User: The target is ribose-5-phosphate isomerase A from Caulobacter sp.

Target sequence: MSADDQKRISGEAAAELVEAGMVVGLGTGSTAAWFVKALAARKLDIRGVPTSEATANLARELGIALTALDDVKSIDLTVDGADEIGPGLSLIKGGGAALLREKLVWEASKRCVVIADAAKHVKTLGKFPLPIEVVRFGHVHTGQRLADIAAEFDLLPPRLRMADRGVVVTDGGNVIYDMPSGVIAEPAALAAALKTVTGVVDHGLFLDLADEALLGTDQGVVKLVP

Starting binder: MKERAIELMKELYPIAKRSNPRIAARLYRALDYMAKFVKEVPATDDDEYKIGIRFLQRAIEKYKDQ

The two are predicted to dock like this:
Amino acid sequence: MSADDQKRISGEAAAELVEAGMVVGLGTGSTAAWFVKALAARKLDIRGVPTSEATANLARELGIALTALDDVKSIDLTVDGADEIGPGLSLIKGGGAALLREKLVWEASKRCVVIADAAKHVKTLGKFPLPIEVVRFGHVHTGQRLADIAAEFDLLPPRLRMADRGVVVTDGGNVIYDMPSGVIAEPAALAAALKTVTGVVDHGLFLDLADEALLGTDQGVVKLVP
Amino acid sequence: MKERAIELMKELYPIAKRSNPRIAARLYRALDYMAKFVKEVPATDDDEYKIGIRFLQRAIEKYKDQ
Repeated sequence: MSADDQKRISGEAAAELVEAGMVVGLGTGSTAAWFVKALAARKLDIRGVPTSEATANLARELGIALTALDDVKSIDLTVDGADEIGPGLSLIKGGGAALLREKLVWEASKRCVVIADAAKHVKTLGKFPLPIEVVRFGHVHTGQRLADIAAEFDLLPPRLRMADRGVVVTDGGNVIYDMPSGVIAEPAALAAALKTVTGVVDHGLFLDLADEALLGTDQGVVKLVP
Repeated sequence: MKERAIELMKELYPIAKRSNPRIAARLYRALDYMAKFVKEVPATDDDEYKIGIRFLQRAIEKYKDQ
């Protein structure tokens, strides 16, 4: 079974959790796309809150009715992917450059389910570089403050995220620094330190937010809890 | 700025060599990373070098007396 097949079965399993009448948070990325496709195929009477313009476009294309985050009191269920799933269902997210809207949607949700292929389940966070969303103004100075934190936490220096078309700019108009690590020994302490930096909007550590994980494996879908 | 980064890597290397095995492993990983950085990042990319140099300076400061 390929990694893409594992993503697909995890997304399809999560689509079965949705009930008519729900407000549903719609994650971003390749695994979340499988969830959105499977959900759309069920033709349920639901309202979607997208985590990115890319997800909003996909949902519209598939006929899912959308609502804005600010137009709902809460979200019943959010389903989203991750770059890593670690102990206690701590996550690294942000490979798709959507982490800020994703975290806002997750924090508004009564229940959050993370979906992934089996390779995303890790013993310790940090093999995937940690994304940090940074205000564009003064971002090189902010990057130097992030280098200070990287050295303090025995991580590696942050790098400005580039794509073929140049500097990656998020839906919010911000840039991303990726902090390579290998091992994030103290995720909560690192998250707290990052939030002290004026130019940091947020980061890819999703701590104490996921209620369960659905992992696509070669033997089917496996459920994990914190 | 590339030359400055290389100077700092040369300063960090003996700190790594004299450190206990856990700290040495961390610093050698950082040195290996920075070696790839200086090979791949153009010398004219001042912004990237400012950040890399700052990281090296802080790593040296943290461990120079270990």

Every structure and binding outcome here comes from a computed prediction, not a measurement. Does F37W in the binder improve binding, or is it a liability?

Expert: Neither; F37W is predicted to be neutral. Both rings rest against target R159 from helix 2. Binder M34 and E40 gain contacts with target P157 and R159, while binder E48 loses its packing against R159 and its hydrogen bond to the target's L160 backbone. These changes may cancel out, and F37 stays.

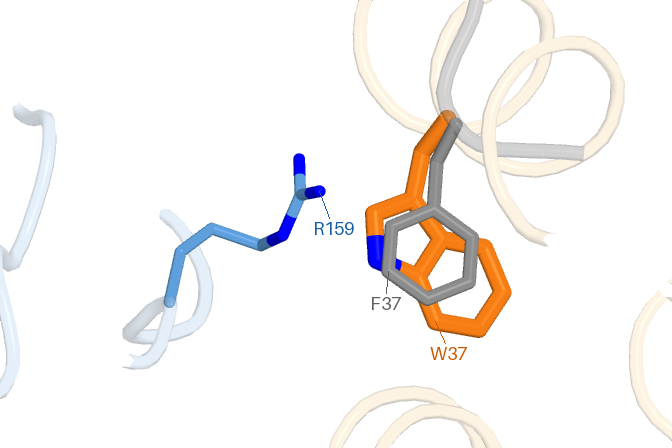
F37W beside target R159, with the old side chain gray, the new one orange and target residues blue. These views use one predicted model apiece and draw its polar contacts as dashes; the text counts only contacts that most of the models share.

User: Is binding preserved in the F55I mutant?

Expert: No, F55I sharply reduces predicted binding. On helix 3, F55 nestles among target A150, A151, L155, L156 and P157. With isoleucine the binder cannot be placed reliably, which suggests that a smaller, branched side chain cannot cover this hydrophobic patch. F55 stays.

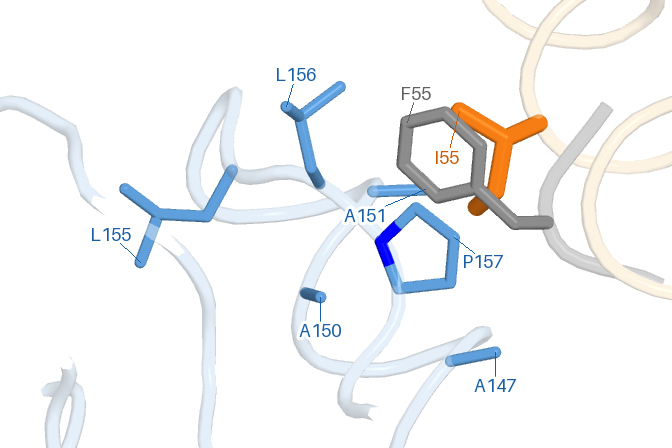
F55I with target A150, A151, L155, L156 and P157.

User: How does the I51Y mutant fare against the working design?

Expert: I51Y fares far worse in the prediction. I51, on helix 3, lies against target G143, P158 and Y177. Tyrosine keeps these, reaches target V140 and Q144, and hydrogen-bonds to Y177, but binder R54 loses touch with Q144. The bulky ring may crowd the site despite its added contacts, so I51 stays.

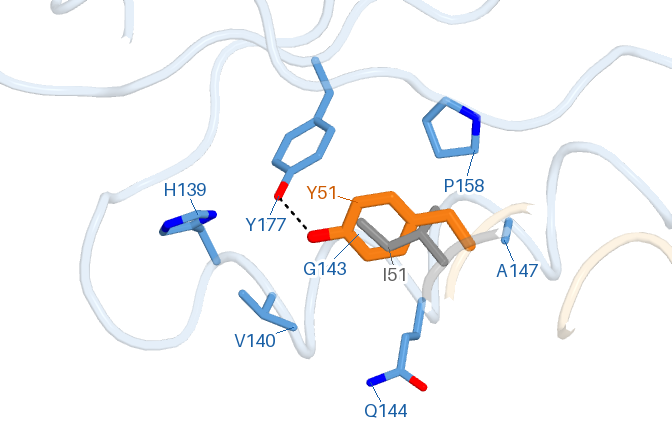
I51Y with target V140, G143, Q144, P158 and Y177.

User: Do E7Y and E48A together compromise recognition of the target?

Expert: No, with E7Y and E48A predicted recognition is about the same. Position 7, on helix 1, has no lasting target contact either way. On helix 3, alanine removes E48's salt bridge to target R159 and hydrogen bond to the L160 backbone, and binder R54 stops packing against target D148. The contacts don't explain why these losses are tolerated. Neither substitution is kept.

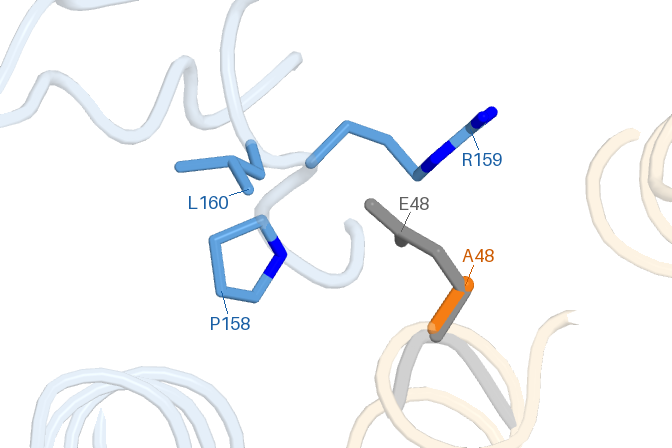
E48A with target P158, R159 and L160.

User: Any binding benefit from K62Y?

Expert: None; K62Y is a large predicted liability. K62, on helix 3, forms a salt bridge with target D154 and a hydrogen bond to the E152 backbone. The mutant has no dependable binding arrangement, plausibly because an uncharged ring cannot replace that anchor. K62 stays.

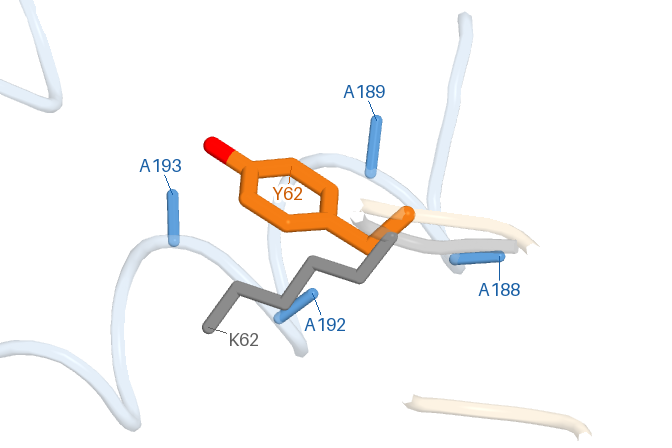
K62Y, with the old binder laid onto the new pose, and target A188, A189, A192 and A193.

User: Would the binder bind better or worse after R58S?

Expert: Better after R58S, the prediction says. Arginine on helix 3 leans on target D148 and forms a salt bridge with it, whereas serine makes a hydrogen bond to it. Binder R54 already pairs with D148, so a second long, positive side chain there may be unhelpful. R58S enters the working design.

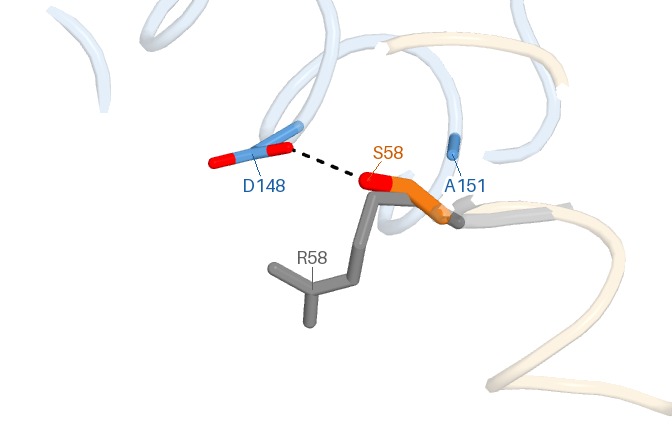
R58S with target D148 and A151.

User: Does D47G improve binding, or is it a liability?

Expert: Neither; D47G is computed to be neutral. D47, on helix 3, sits against target V140, which glycine only grazes, and binder K62 gains contact with target E152. An acid probably gets little from a hydrophobic valine. The substitution is not adopted.

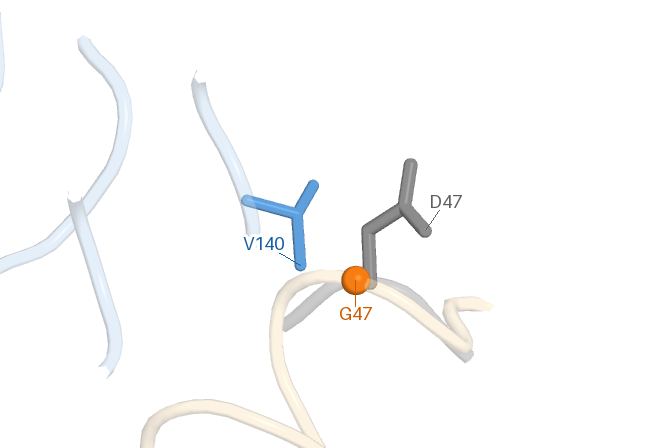
D47G beside target V140.

User: Is binding preserved with E48A alone?

Expert: No, E48A reduces predicted binding. The salt bridge to target R159 and hydrogen bond to the L160 backbone disappear, and binder K50 loses contact with target V140. The earlier neutral mutant also had Y7 and R58, so the glutamate's value seems to depend on the surrounding sequence. E48 stays.

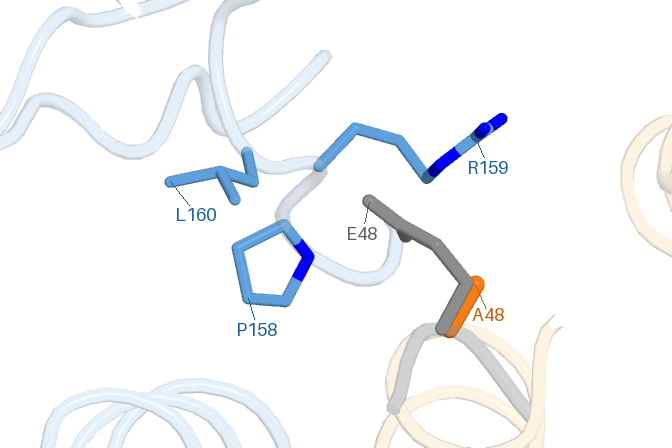
E48A with target P158, R159 and L160.

User: How does a mutant with both D47G and A59V fare?

Expert: With D47G and A59V, it is predicted to fare better. Glycine again only brushes target V140, while valine on helix 3 settles against target A151, which alanine scarcely reached. Since D47G alone is neutral in the same background, A59V likely supplies the gain, though the two could cooperate. Both are carried forward.

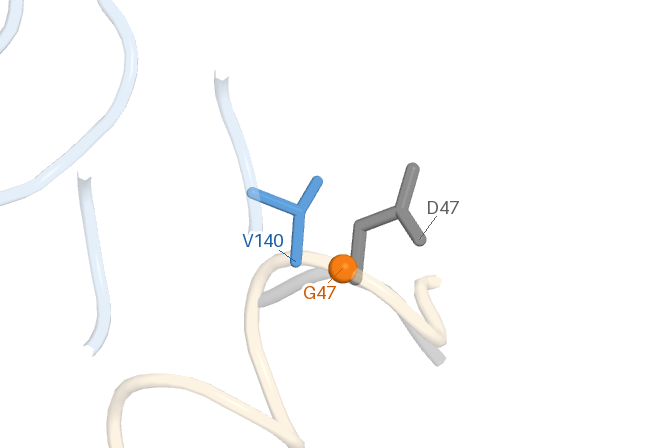
D47G beside target V140.

User: Does K50Q compromise recognition?

Expert: No, K50Q leaves predicted recognition essentially unaffected. Glutamine keeps this helix 3 position against target V140 and adds a hydrogen bond to Q144. Binder R29 gains one to the target's S181 backbone, but binder I51 loses contact with Q144. The working design keeps K50.

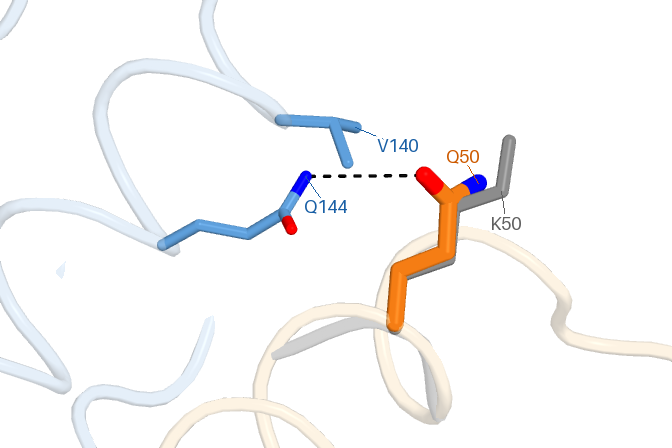
K50Q with target V140 and Q144.

User: Any binding benefit from R54K?

Expert: None; R54K is a slight predicted liability. From helix 3, both side chains lie along target Q144, A147 and D148 and form a salt bridge with D148. Lysine also avoids arginine's close approach to the like charge of target R145, so the contacts don't account for the dip. R54 stays.

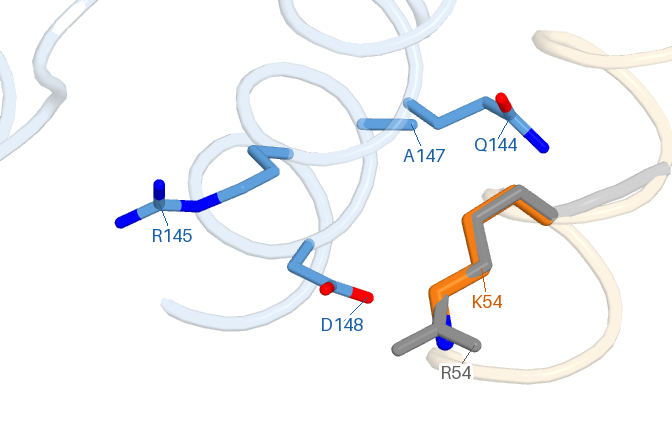
R54K with target Q144, R145, A147 and D148.

User: Would binding be better or worse after I51L?

Expert: I51L is expected to bind worse. Leucine touches the same target residues that isoleucine now does: V140, G143, Q144, P158 and Y177. Taken with the tyrosine result, this suggests that the site favors isoleucine's particular shape, with its branch close to the backbone. I51 stays.

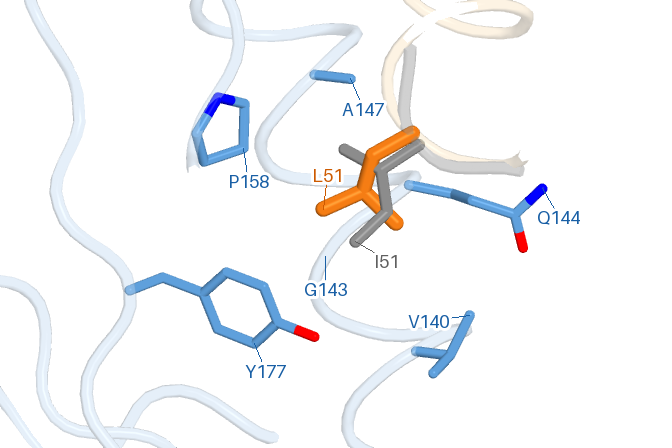
I51L with target V140, G143, Q144, P158 and Y177.

User: Does R54N improve binding, or is it a liability?

Expert: Neither; R54N is modelled as neutral. Asparagine gives up the salt bridge to target D148 and the contact with A147, but hydrogen-bonds to target R145, D148 and the Q144 backbone. Those bonds, plus relief from charge repulsion near R145, may offset the loss. R54 is retained.

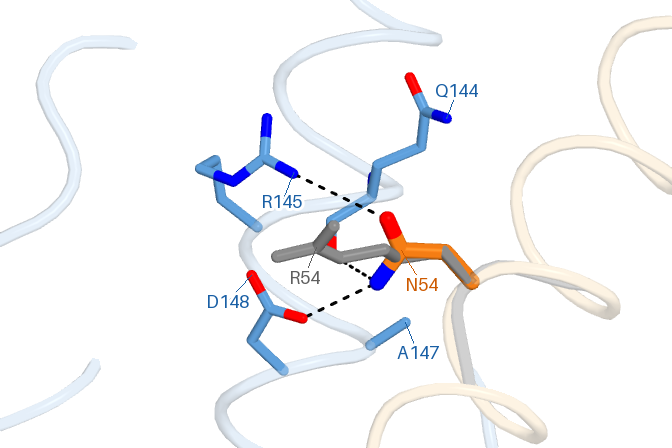
R54N with target Q144, R145, A147 and D148.

User: Is binding preserved in the R26I mutant?

Expert: With R26I, predicted binding is preserved and improved. On helix 2, isoleucine still rests against target D154, though arginine's salt bridge is gone, and binder F55 gains contact with target L155. Binder K62 and Y63 already engage D154, so the extra charge may be dispensable. R26I joins the working design.

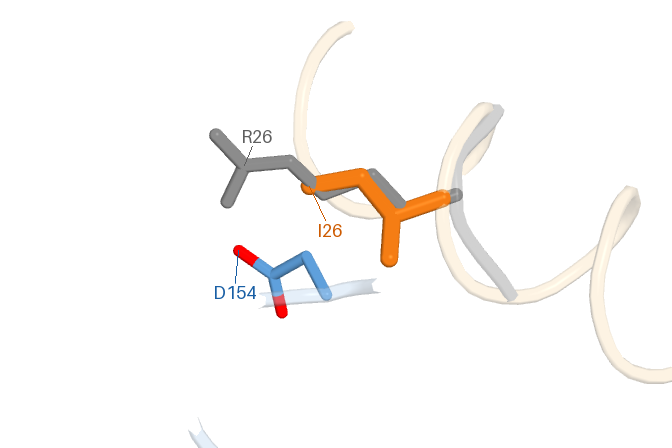
R26I beside target D154.

User: How does the S58H mutant fare against the working design?

Expert: S58H fares about equally in the prediction. Histidine keeps the hydrogen bond to target D148, adds one to E152, and presses against both and A151. However, binder R54 loses target A147 and binder F55 loses target L155, perhaps cancelling the gains. S58 stays.

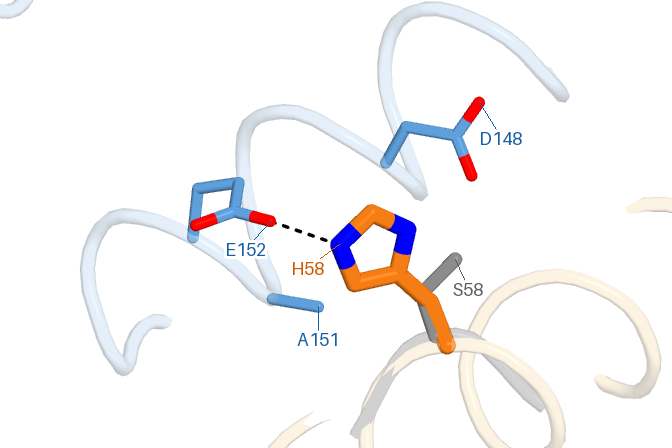
S58H with target D148, A151 and E152.

User: Which design ranks best overall?

Expert: The one carrying R26I, D47G, R58S and A59V. It is predicted to bind far better than the start, with a confidently modelled interface.

Its sequence: MKERAIELMKELYPIAKRSNPRIAAILYRALDYMAKFVKEVPATDDGEYKIGIRFLQSVIEKYKDQ

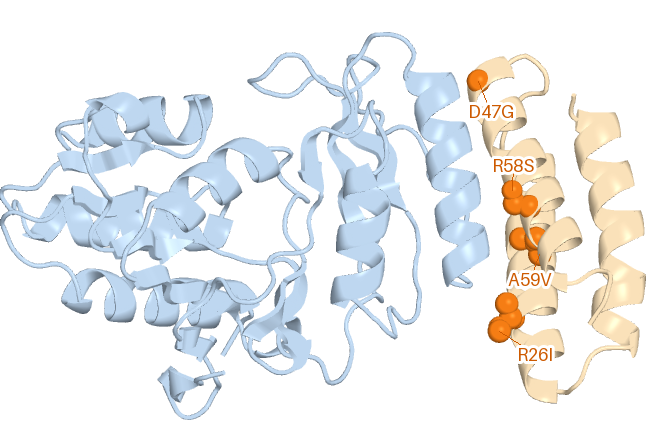
The final complex, with the target pale blue, the binder pale orange and side chains that differ from the start as orange spheres.

User: What does this target want from a binder?

Expert: The predictions favor closely fitted hydrophobic side chains on helix 3: isoleucine at 51 against target G143, P158 and Y177, phenylalanine at 55 in the patch around target A150 and L156, and probably valine at 59 against target A151. From helix 2, binder Y33 covers target L156, P157 and P180, and either phenylalanine or tryptophan serves at 37.

Around this core, they favor lysine at 62 for target D154 and, depending on context, glutamate at 48 for target R159. More salt bridges are not always better: isoleucine at 26 and serine at 58 both outrank arginine. There is room for glycine at 47, glutamine at 50, asparagine at 54 and histidine at 58.

The predictions argue most strongly against F55I, I51Y and K62Y, plainly against I51L, and mildly against R54K.